# Design review: an antibody Fv against a HORMA domain-containing protein

The target is a HORMA domain-containing protein from Gammaproteobacteria, or possibly one domain of it.

Target sequence: MANRVIGQLRALAAKVATLFAELCEFQQRIWVVSIIKDAYTDTFIVNEGSFEVPMQWMHRKGYSAEMLARVDAMARSQVVQLEFGGQRHRLMRVK

Starting design: VH: QVQLVQSGAEVKKPGSSVKVSCKASGYPFALFAISWVRQAPGQGLEYLGIIKPFLDSTNYNEKFKGRVTITADKSTSTAYMELSSLRSEDTAVYYCARARLDLENGNVSFKVWGQGTMVTVSS VL: DVVMTQSPLSLPVTLGQPASISCRSSQSLVDSDGYNELYWFQQRPGQSPRRLIYEASSRASGVPDRFSGSGSGTDFTLKISRVEAEDVGVYYCMQSVKYPPTFGQGTKLEIK

The predicted pose of the binder on its target:
């Protein structure tokens, strides 16, 4: 039915508009982090907005002042690799 | 501003179920978790479980032996907690609270709480 | 589950005087990063809980500096340097090092 199809299109458009607005309003940083040790790689997301203070995850891991400065300066899409405690930390700023 | 608004009070009979809603606003719903906590009258706080809406992933306090189900509707930014096989000791105020997405255990960021929903179970 | 034990359970305090609440856990609350996953909440009469302290000693945003947390491992303390009328309520400690998060029984603070 033409009316049902039009209704489905409007619902989809509204859903897309809602998601886009939410993402545009979110101003806290998001990184994809990979921790590489020997044969293991562990990859996860750090959502800065879910923490108490800026870069709290990095502070809790014990990043040096130099490492914190490098991470703080990352632009969107930039990748940084850090050597920390015999491990490699690969960070990609995705937002 | 960030808000969690819960559904109204409920009166239930033993053996029935209750479903409490928690509507979030002012933040990207999928990027945070929602936890549920309850408080019996004159008692302390008890953790029920968590949902991570983006991952559609849940974890529950084993104490409730499969009686609790937590769900989320990303399109309405609403989380739900359903408790089945109600008993008189389930009489409590039920709270939702925002939690961090990235913790293995129940995150206790609990920076934002709903106003609470009183559920009374009586015959 | 980790058992959280608070003392005292009832704490009458004279306005303007200090108050101290103890919280002990049945096992260490130190996580793999070396942080104490111990939190303090305040619940005023008729209100939802409000977070006061995270990571044992860090004040949450908007919490007055008369509140302070200390301790490590299994023994923790919340202090209020000068009790005000608005501090009346129940205080809870909570751990999040092991699932599920568990709370102390609560300490009811009252003005004498």
């Amino acid at each position: 039915m033409a009316n049902r199809v039009i209704g489905q299109l409007r619902a989809l458009a509204a859903k897309v508009a809602t998601l886009f607005a939410e993402l545009c309003e979110f101003q806290q940083r998001i990184w994809v982090v990979s921790i590489i040790k020997d044969a293991y790689t562990d990859t996860f997301i750090v959502n800065e907005g879910s923490f108490e203070v800026p870069m709290q995850w990095m502070h809790r891991k014990g990043y040096s002042a130099e490492m914190l400065a490098r991470v703080d300066a990352m632009a969107r899409s930039q990748v940084v690799q850090l050597e920390f405690g015999g491990q490699r930390h690969r960070l990609m700023r995705v937002k | 501003q960030v808000q969690l608004v819960q559904s109204g009070a409920e009166v239930k009979k033993p053996g029935s179920s209750v479903k409490v809603s928690c509507k979030a606003s002012g933040y990207p719903f999928a990027l945070f978790a929602i936890s549920w906590v309850r408080q019996a009258p004159g008692q302390g706080l008890e953790y029920l479980g968590i949902i991570k809406p983006f991952l559609d992933s849940t974890n529950y306090n084993e104490k409730f032996k499969g009686r609790v189900t937590i769900t989320a509707d990303k399109s309405t930014s609403t989380a739900y907690m359903e408790l089945s096989s109600l008993r008189s000791e389930d009489t409590a105020v039920y709270y939702c609270a925002r939690a961090r997405l990235d913790l293995e255990n129940g995150n206790v960021s609990f920076k934002v709480w709903g106003q609470g929903t009183m559920v009374t179970v009586s015959s | 589950d980790v058992v959280m034990t608070q003392s005292p359970l009832s704490l009458p305090v004279t306005l303007g005087q200090p108050a101290s609440i103890s919280c002990r856990s049945s096992q260490s609350l130190v996580d793999s990063d070396g942080y104490n996953e111990l939190y303090w909440f305040q619940q005023r009469p008729g209100q939802s809980p409000r977070r006061l302290i995270y990571e044992a000693s860090s004040r949450a945003s908007g919490v007055p500096d008369r509140f302070s947390g200390s301790g490590s491992g299994t023994d923790f303390t919340l202090k209020i340097s000068r009790v005000e009328a608005e501090d009346v309520g129940v205080y809870y400690c909570m751990q999040s090092v092991k699932y599920p998060p568990t709370f102390g029984q609560g300490t009811k603070l009252e003005i004498k």

The site is largely helical, with adjoining strands and loops. Initially, the heavy chain meets target residues F26, N47 and G49 to F51, while the light chain faces E52, Q56, R60 and K61.

Binder residues carry H: (heavy) or L: (light), target residues have no prefix, and numbering is sequential along each chain. All structures and binding effects are computed with a model, not measured.

## 1. L:Y54A

With L:Y54A introduced, predicted affinity falls below that of the starting design. This framework tyrosine rests against E52, and alanine removes its ring. The candidate cannot be placed reliably on the target, so lost packing is only a likely cause.

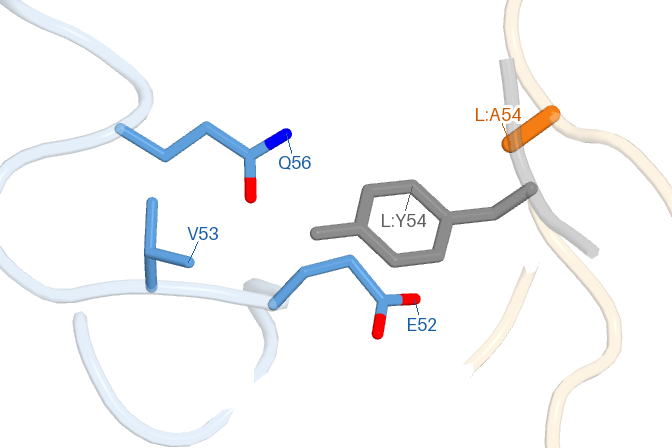
L:Y54A, with the old side chain gray, the new one orange, and target residues E52, V53 and Q56 blue. These views use one predicted model apiece and draw its polar contacts as dashes; the discussion ignores those that don't recur across predictions.

## 2. L:D33Q + L:Y54K

Set against the starting design, L:D33Q + L:Y54K shows inferior predicted binding. Glutamine lacks the charge that pairs L:D33, in CDR-L1, with K61, and lysine removes the ring beside E52. No dependable complex emerges, and either replacement could be responsible.

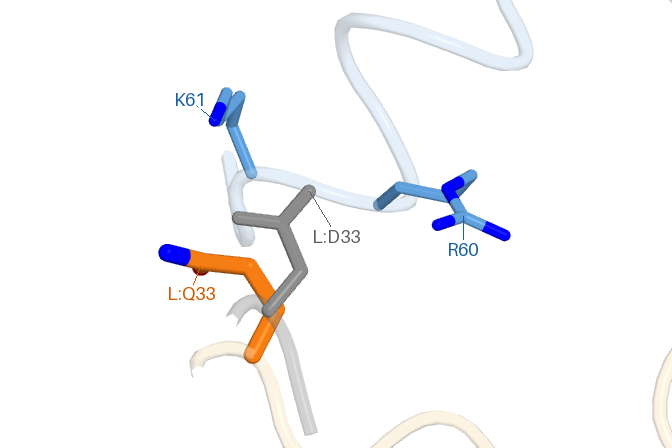
L:D33Q near R60 and K61, overlaid on the earlier design's pose.

## 3. H:E104Y

Built from the starting design, H:E104Y is predicted to be neither stronger nor weaker. The CDR-H3 glutamate has no consistent partner here, whereas tyrosine lies against I35, D42 and F44. The added contact brings no evident benefit, and the replacement is not kept.

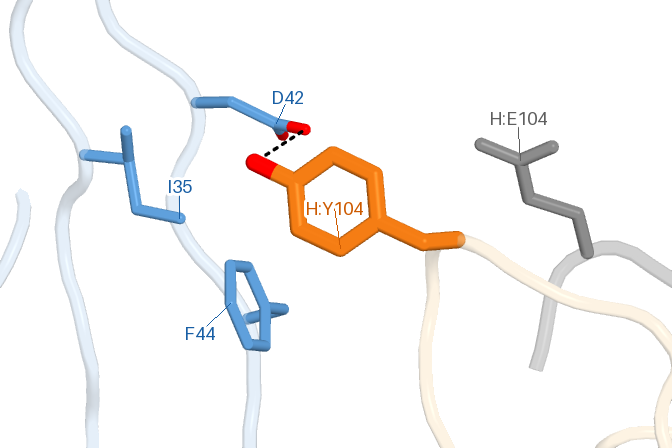
H:E104Y near I35, D42 and F44, with the old binder overlaid on the new pose.

## 4. L:Y54H

Think of L:Y54H as a downgrade to predicted binding. Histidine keeps a ring at the position facing E52, but a smaller, more polar one, and the binding mode becomes uncertain. Aromatic character alone appears insufficient.

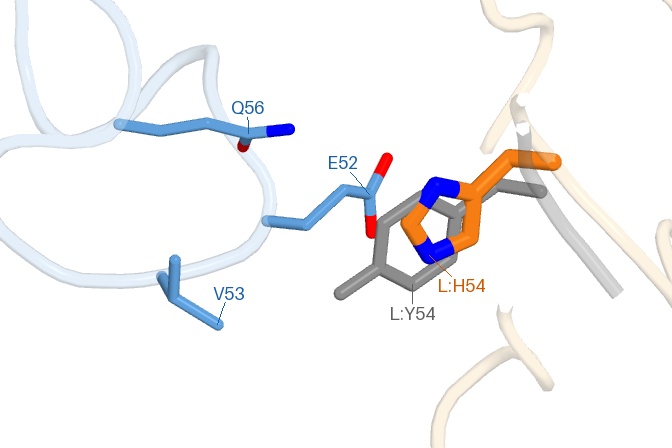
L:Y54H beside E52, V53 and Q56.

## 5. H:P28V + L:Y35D

The computed binding call for H:P28V + L:Y35D is a loss, so the starting design stays. H:P28 in CDR-H1 sits against F26, and L:Y35 in CDR-L1 against R60. Valine gives up proline's rigidity, and aspartate trades a broad ring for a charge. Neither can be singled out, and the new contacts are unresolved.

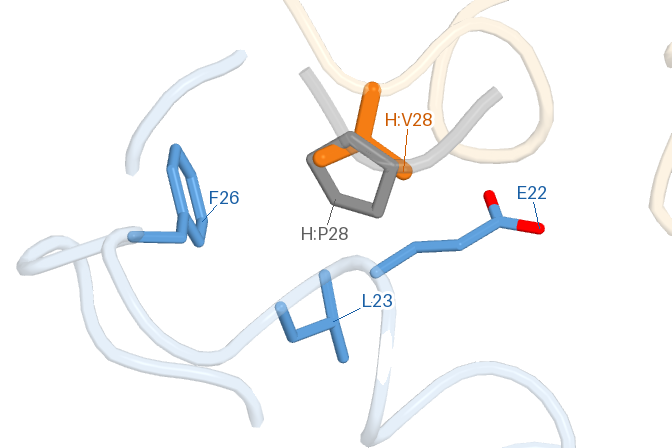
H:P28V near E22, L23 and F26.

## 6. H:R100D

With H:R100D introduced, predicted affinity rises sharply, making this the best design so far. The CDR-H3 arginine lies against S50 and F51, while aspartate keeps only S50, so local packing does not explain the gain.

In this design H:E104 engages F44, W57 and K61. A short acid may let the loop settle differently, and may suit a site bearing R60 and K61 better than a long cation does.

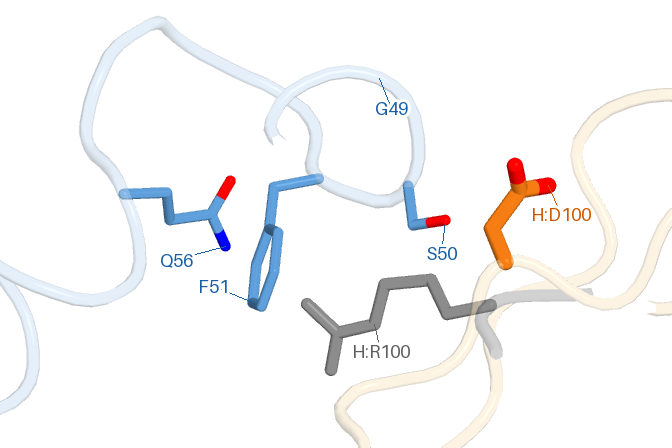
H:R100D beside G49, S50, F51 and Q56.

## 7. H:D102N + H:E104Y

Set against the best design so far, H:D102N + H:E104Y is far inferior in predicted binding. In CDR-H3, H:D102 rests on F51, which asparagine only grazes. H:Y104 retains F44 but loses glutamate's packing and hydrogen bond with W57 and its salt bridge to K61.

Elsewhere, H:L31 trades I30 for L19, H:F54 reaches K15, and H:L101 gains a backbone hydrogen bond with S50. These additions apparently do not compensate.

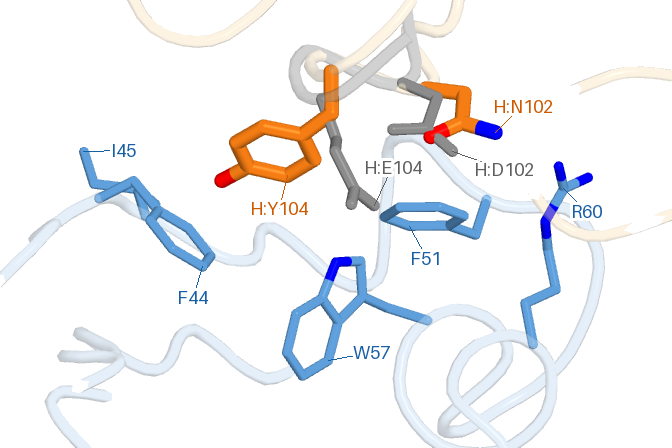
H:D102N + H:E104Y near F44, F51 and W57, with the old binder overlaid on the new pose.

## 8. L:D33Q + L:S61Y

Built from the best design so far, L:D33Q + L:S61Y is predicted to be much the weaker binder. Glutamine cannot keep the salt bridge to K61, and tyrosine adds bulk where the CDR-L2 serine just brushes E52. The candidate has no trustworthy placement, and either lost charge or crowding could contribute.

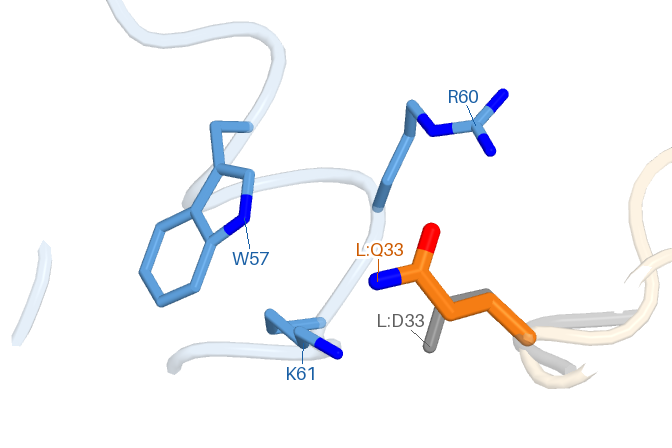
L:D33Q near W57, R60 and K61, overlaid on the earlier design's pose.

## 9. H:E104Y

Think of H:E104Y, now alongside H:D100, as a predicted downgrade. Tyrosine meets I35 and F44 but gives up W57 and K61. H:L31 leaves I30 to join H:A30 on L19, and H:F54 touches L12.

The replacement was neutral in candidate 3, probably because glutamate then had no steady interactions to lose. The drop is milder than in candidate 7, suggesting that H:D102N adds a cost in that pairing.

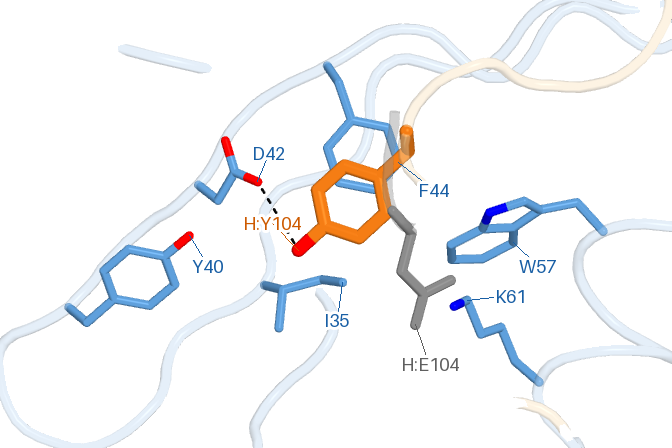
H:E104Y among I35, F44, W57 and K61.

## 10. H:F32Y + H:S109T

The computed binding call for H:F32Y + H:S109T is a gain, and both carry forward. In CDR-H1, tyrosine keeps phenylalanine's contacts with N47 and G49 but drops S50. In CDR-H3, threonine skims E52, where serine has no regular target contact. Together they add a hydroxyl and a methyl group, but the contacts reveal neither why this helps nor which matters.

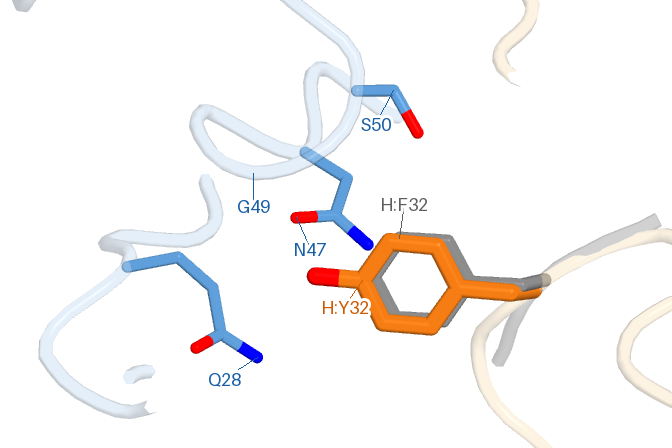
H:F32Y beside Q28, N47, G49 and S50.

## 11. H:D102S + H:N107D

With H:D102S + H:N107D introduced, predicted affinity falls steeply. Serine shortens the side chain resting on F51, while aspartate adds charge where H:N107, also in CDR-H3, lightly touches R60. An acid near arginine looks attractive, yet the pair yields no reliable complex, and the cause remains open.

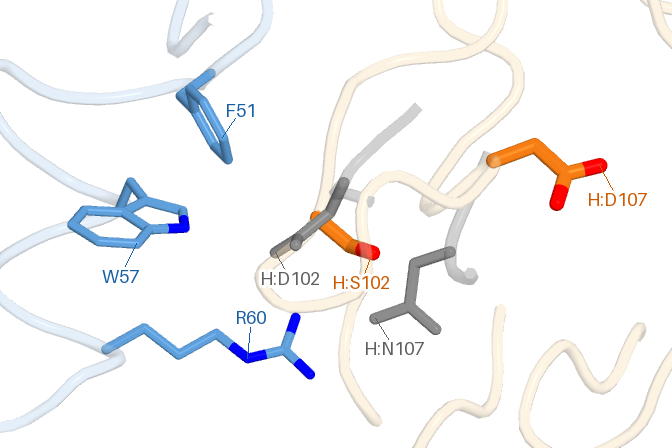
H:D102S + H:N107D near F51, W57 and R60.

## 12. L:Y54H + L:E55Q

Compared with the best design so far, L:Y54H + L:E55Q has far inferior predicted binding. L:E55 in CDR-L2 hydrogen-bonds to Q56 and forms a salt bridge with R60, which glutamine cannot do. That may compound the cost of histidine opposite E52, already unfavorable alone, although the new geometry is uncertain.

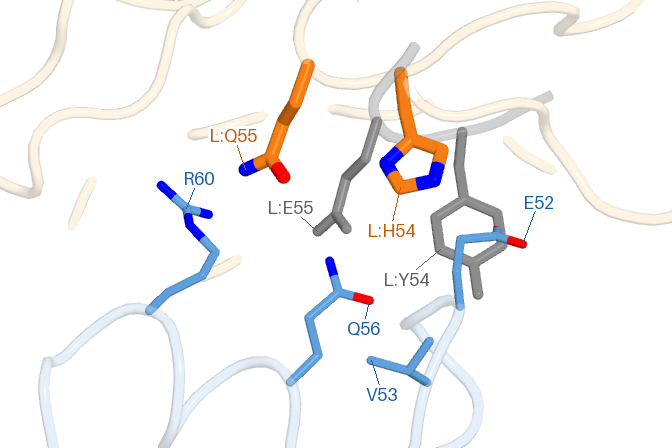
L:Y54H + L:E55Q beside E52, Q56 and R60.

## 13. H:Y32N

Made from the best design so far, H:Y32N is predicted to bind far more weakly. Tyrosine covers N47 and G49, where glycine leaves room for a ring to approach the backbone. Asparagine probably cannot fill that space, and the candidate finds no convincing fit.

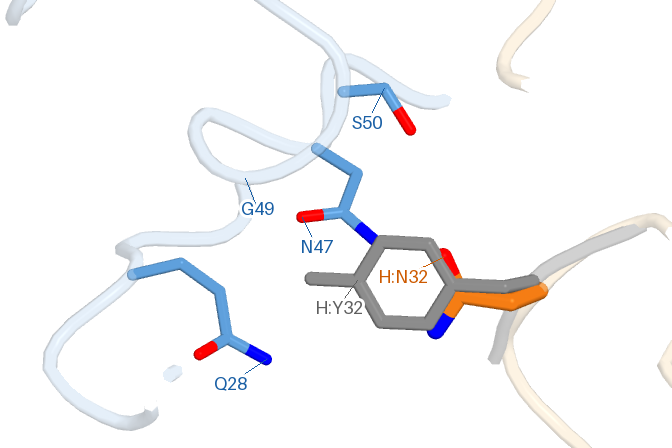
H:Y32N near N47, G49 and S50, overlaid on the earlier design's pose.

## 14. H:D100M

Think of H:D100M as a large downgrade to predicted binding. A longer, nonpolar side chain replaces the aspartate against S50, leaving the complex poorly defined. Both methionine and arginine trail aspartate, suggesting a preference for short length, negative charge or both.

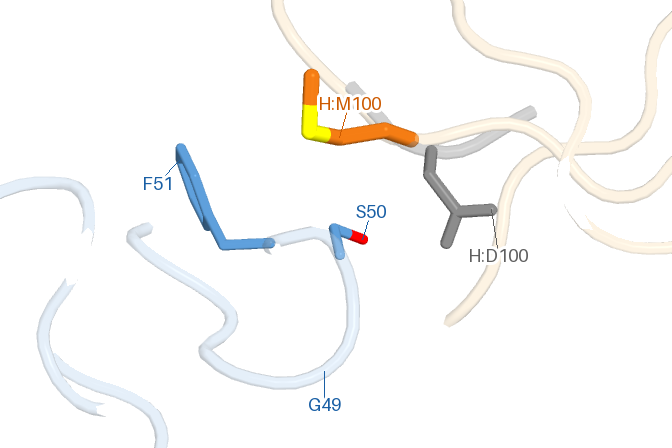
H:D100M near G49, S50 and F51, overlaid on the earlier design's pose.

## 15. H:D102N + H:L103E

The computed binding call for H:D102N + H:L103E is a gain, and both are kept. Asparagine maintains packing with F51 this time. Next door in CDR-H3, leucine's contact with I45 gives way to glutamate's marginal approach to F44 and I45.

Relative to the preceding best, H:E104 gains packing against W57 and L:D33 adds a salt bridge to R60. The benefit may therefore be indirect, and neither replacement can claim it alone.

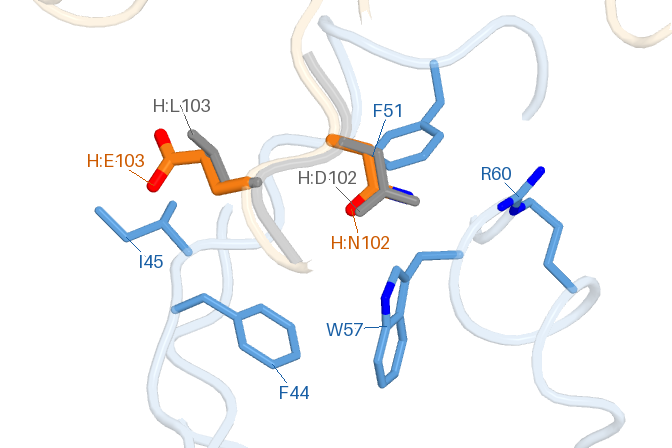
H:D102N + H:L103E near F44, I45, F51, W57 and R60.

## 16. H:D100L + H:E103W

With H:D100L + H:E103W introduced, predicted affinity drops markedly. Leucine removes the acid at S50, and tryptophan puts a bulky ring where glutamate scarcely reaches F44 and I45. No credible placement results. This fits the apparent preference for H:D100, though tryptophan may share the blame.

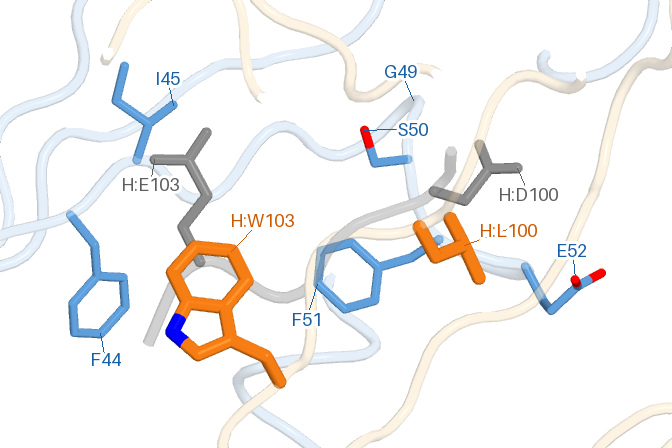
H:D100L + H:E103W near F44, I45, S50 and F51.

## The resulting design

The overall best is candidate 15, carrying H:F32Y + H:R100D + H:D102N + H:L103E + H:S109T with the light chain unchanged. It is predicted to bind far better than the start, and its interface is modelled with confidence.

Final design: VH: QVQLVQSGAEVKKPGSSVKVSCKASGYPFALYAISWVRQAPGQGLEYLGIIKPFLDSTNYNEKFKGRVTITADKSTSTAYMELSSLRSEDTAVYYCARADLNEENGNVTFKVWGQGTMVTVSS VL: DVVMTQSPLSLPVTLGQPASISCRSSQSLVDSDGYNELYWFQQRPGQSPRRLIYEASSRASGVPDRFSGSGSGTDFTLKISRVEAEDVGVYYCMQSVKYPPTFGQGTKLEIK

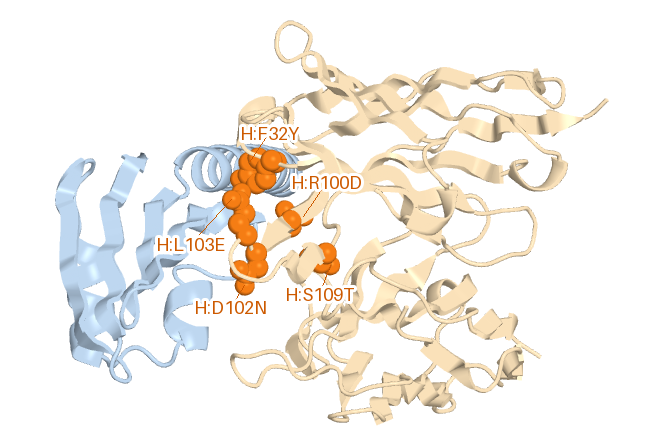
The whole final complex, with the target pale blue, the binder pale orange and the replaced side chains as orange spheres.

## What this target wants from a binder

The predictions favor acids around R60 and K61. L:D31, L:D33, L:E37 and L:E55 pair with R60, while L:D33 and H:E104 pair with K61, and H:E104 also engages F44 and W57. Basic residues serve elsewhere: L:R51 pairs with E52, H:R98 with E25, and H:K111 hydrogen-bonds to the backbone of G49 and F51.

They also favor a short acid against S50, with H:R100D the only gain traced to a single replacement. Tyrosine suits H:32 over N47 and G49, L:54 against E52 and, less certainly, L:35 against R60. Further packing comes from H:P28 on F26, H:N102 on F51, and H:L31 on I30 and K95, the last also making a backbone hydrogen bond with N47.

The predictions disfavor long basic or nonpolar side chains at H:100, smaller residues at H:32 or L:54, and trading an engaged H:E104 for aromatic bulk. Neutralizing L:D33 or L:E55 also looks risky, though that evidence comes only from paired replacements.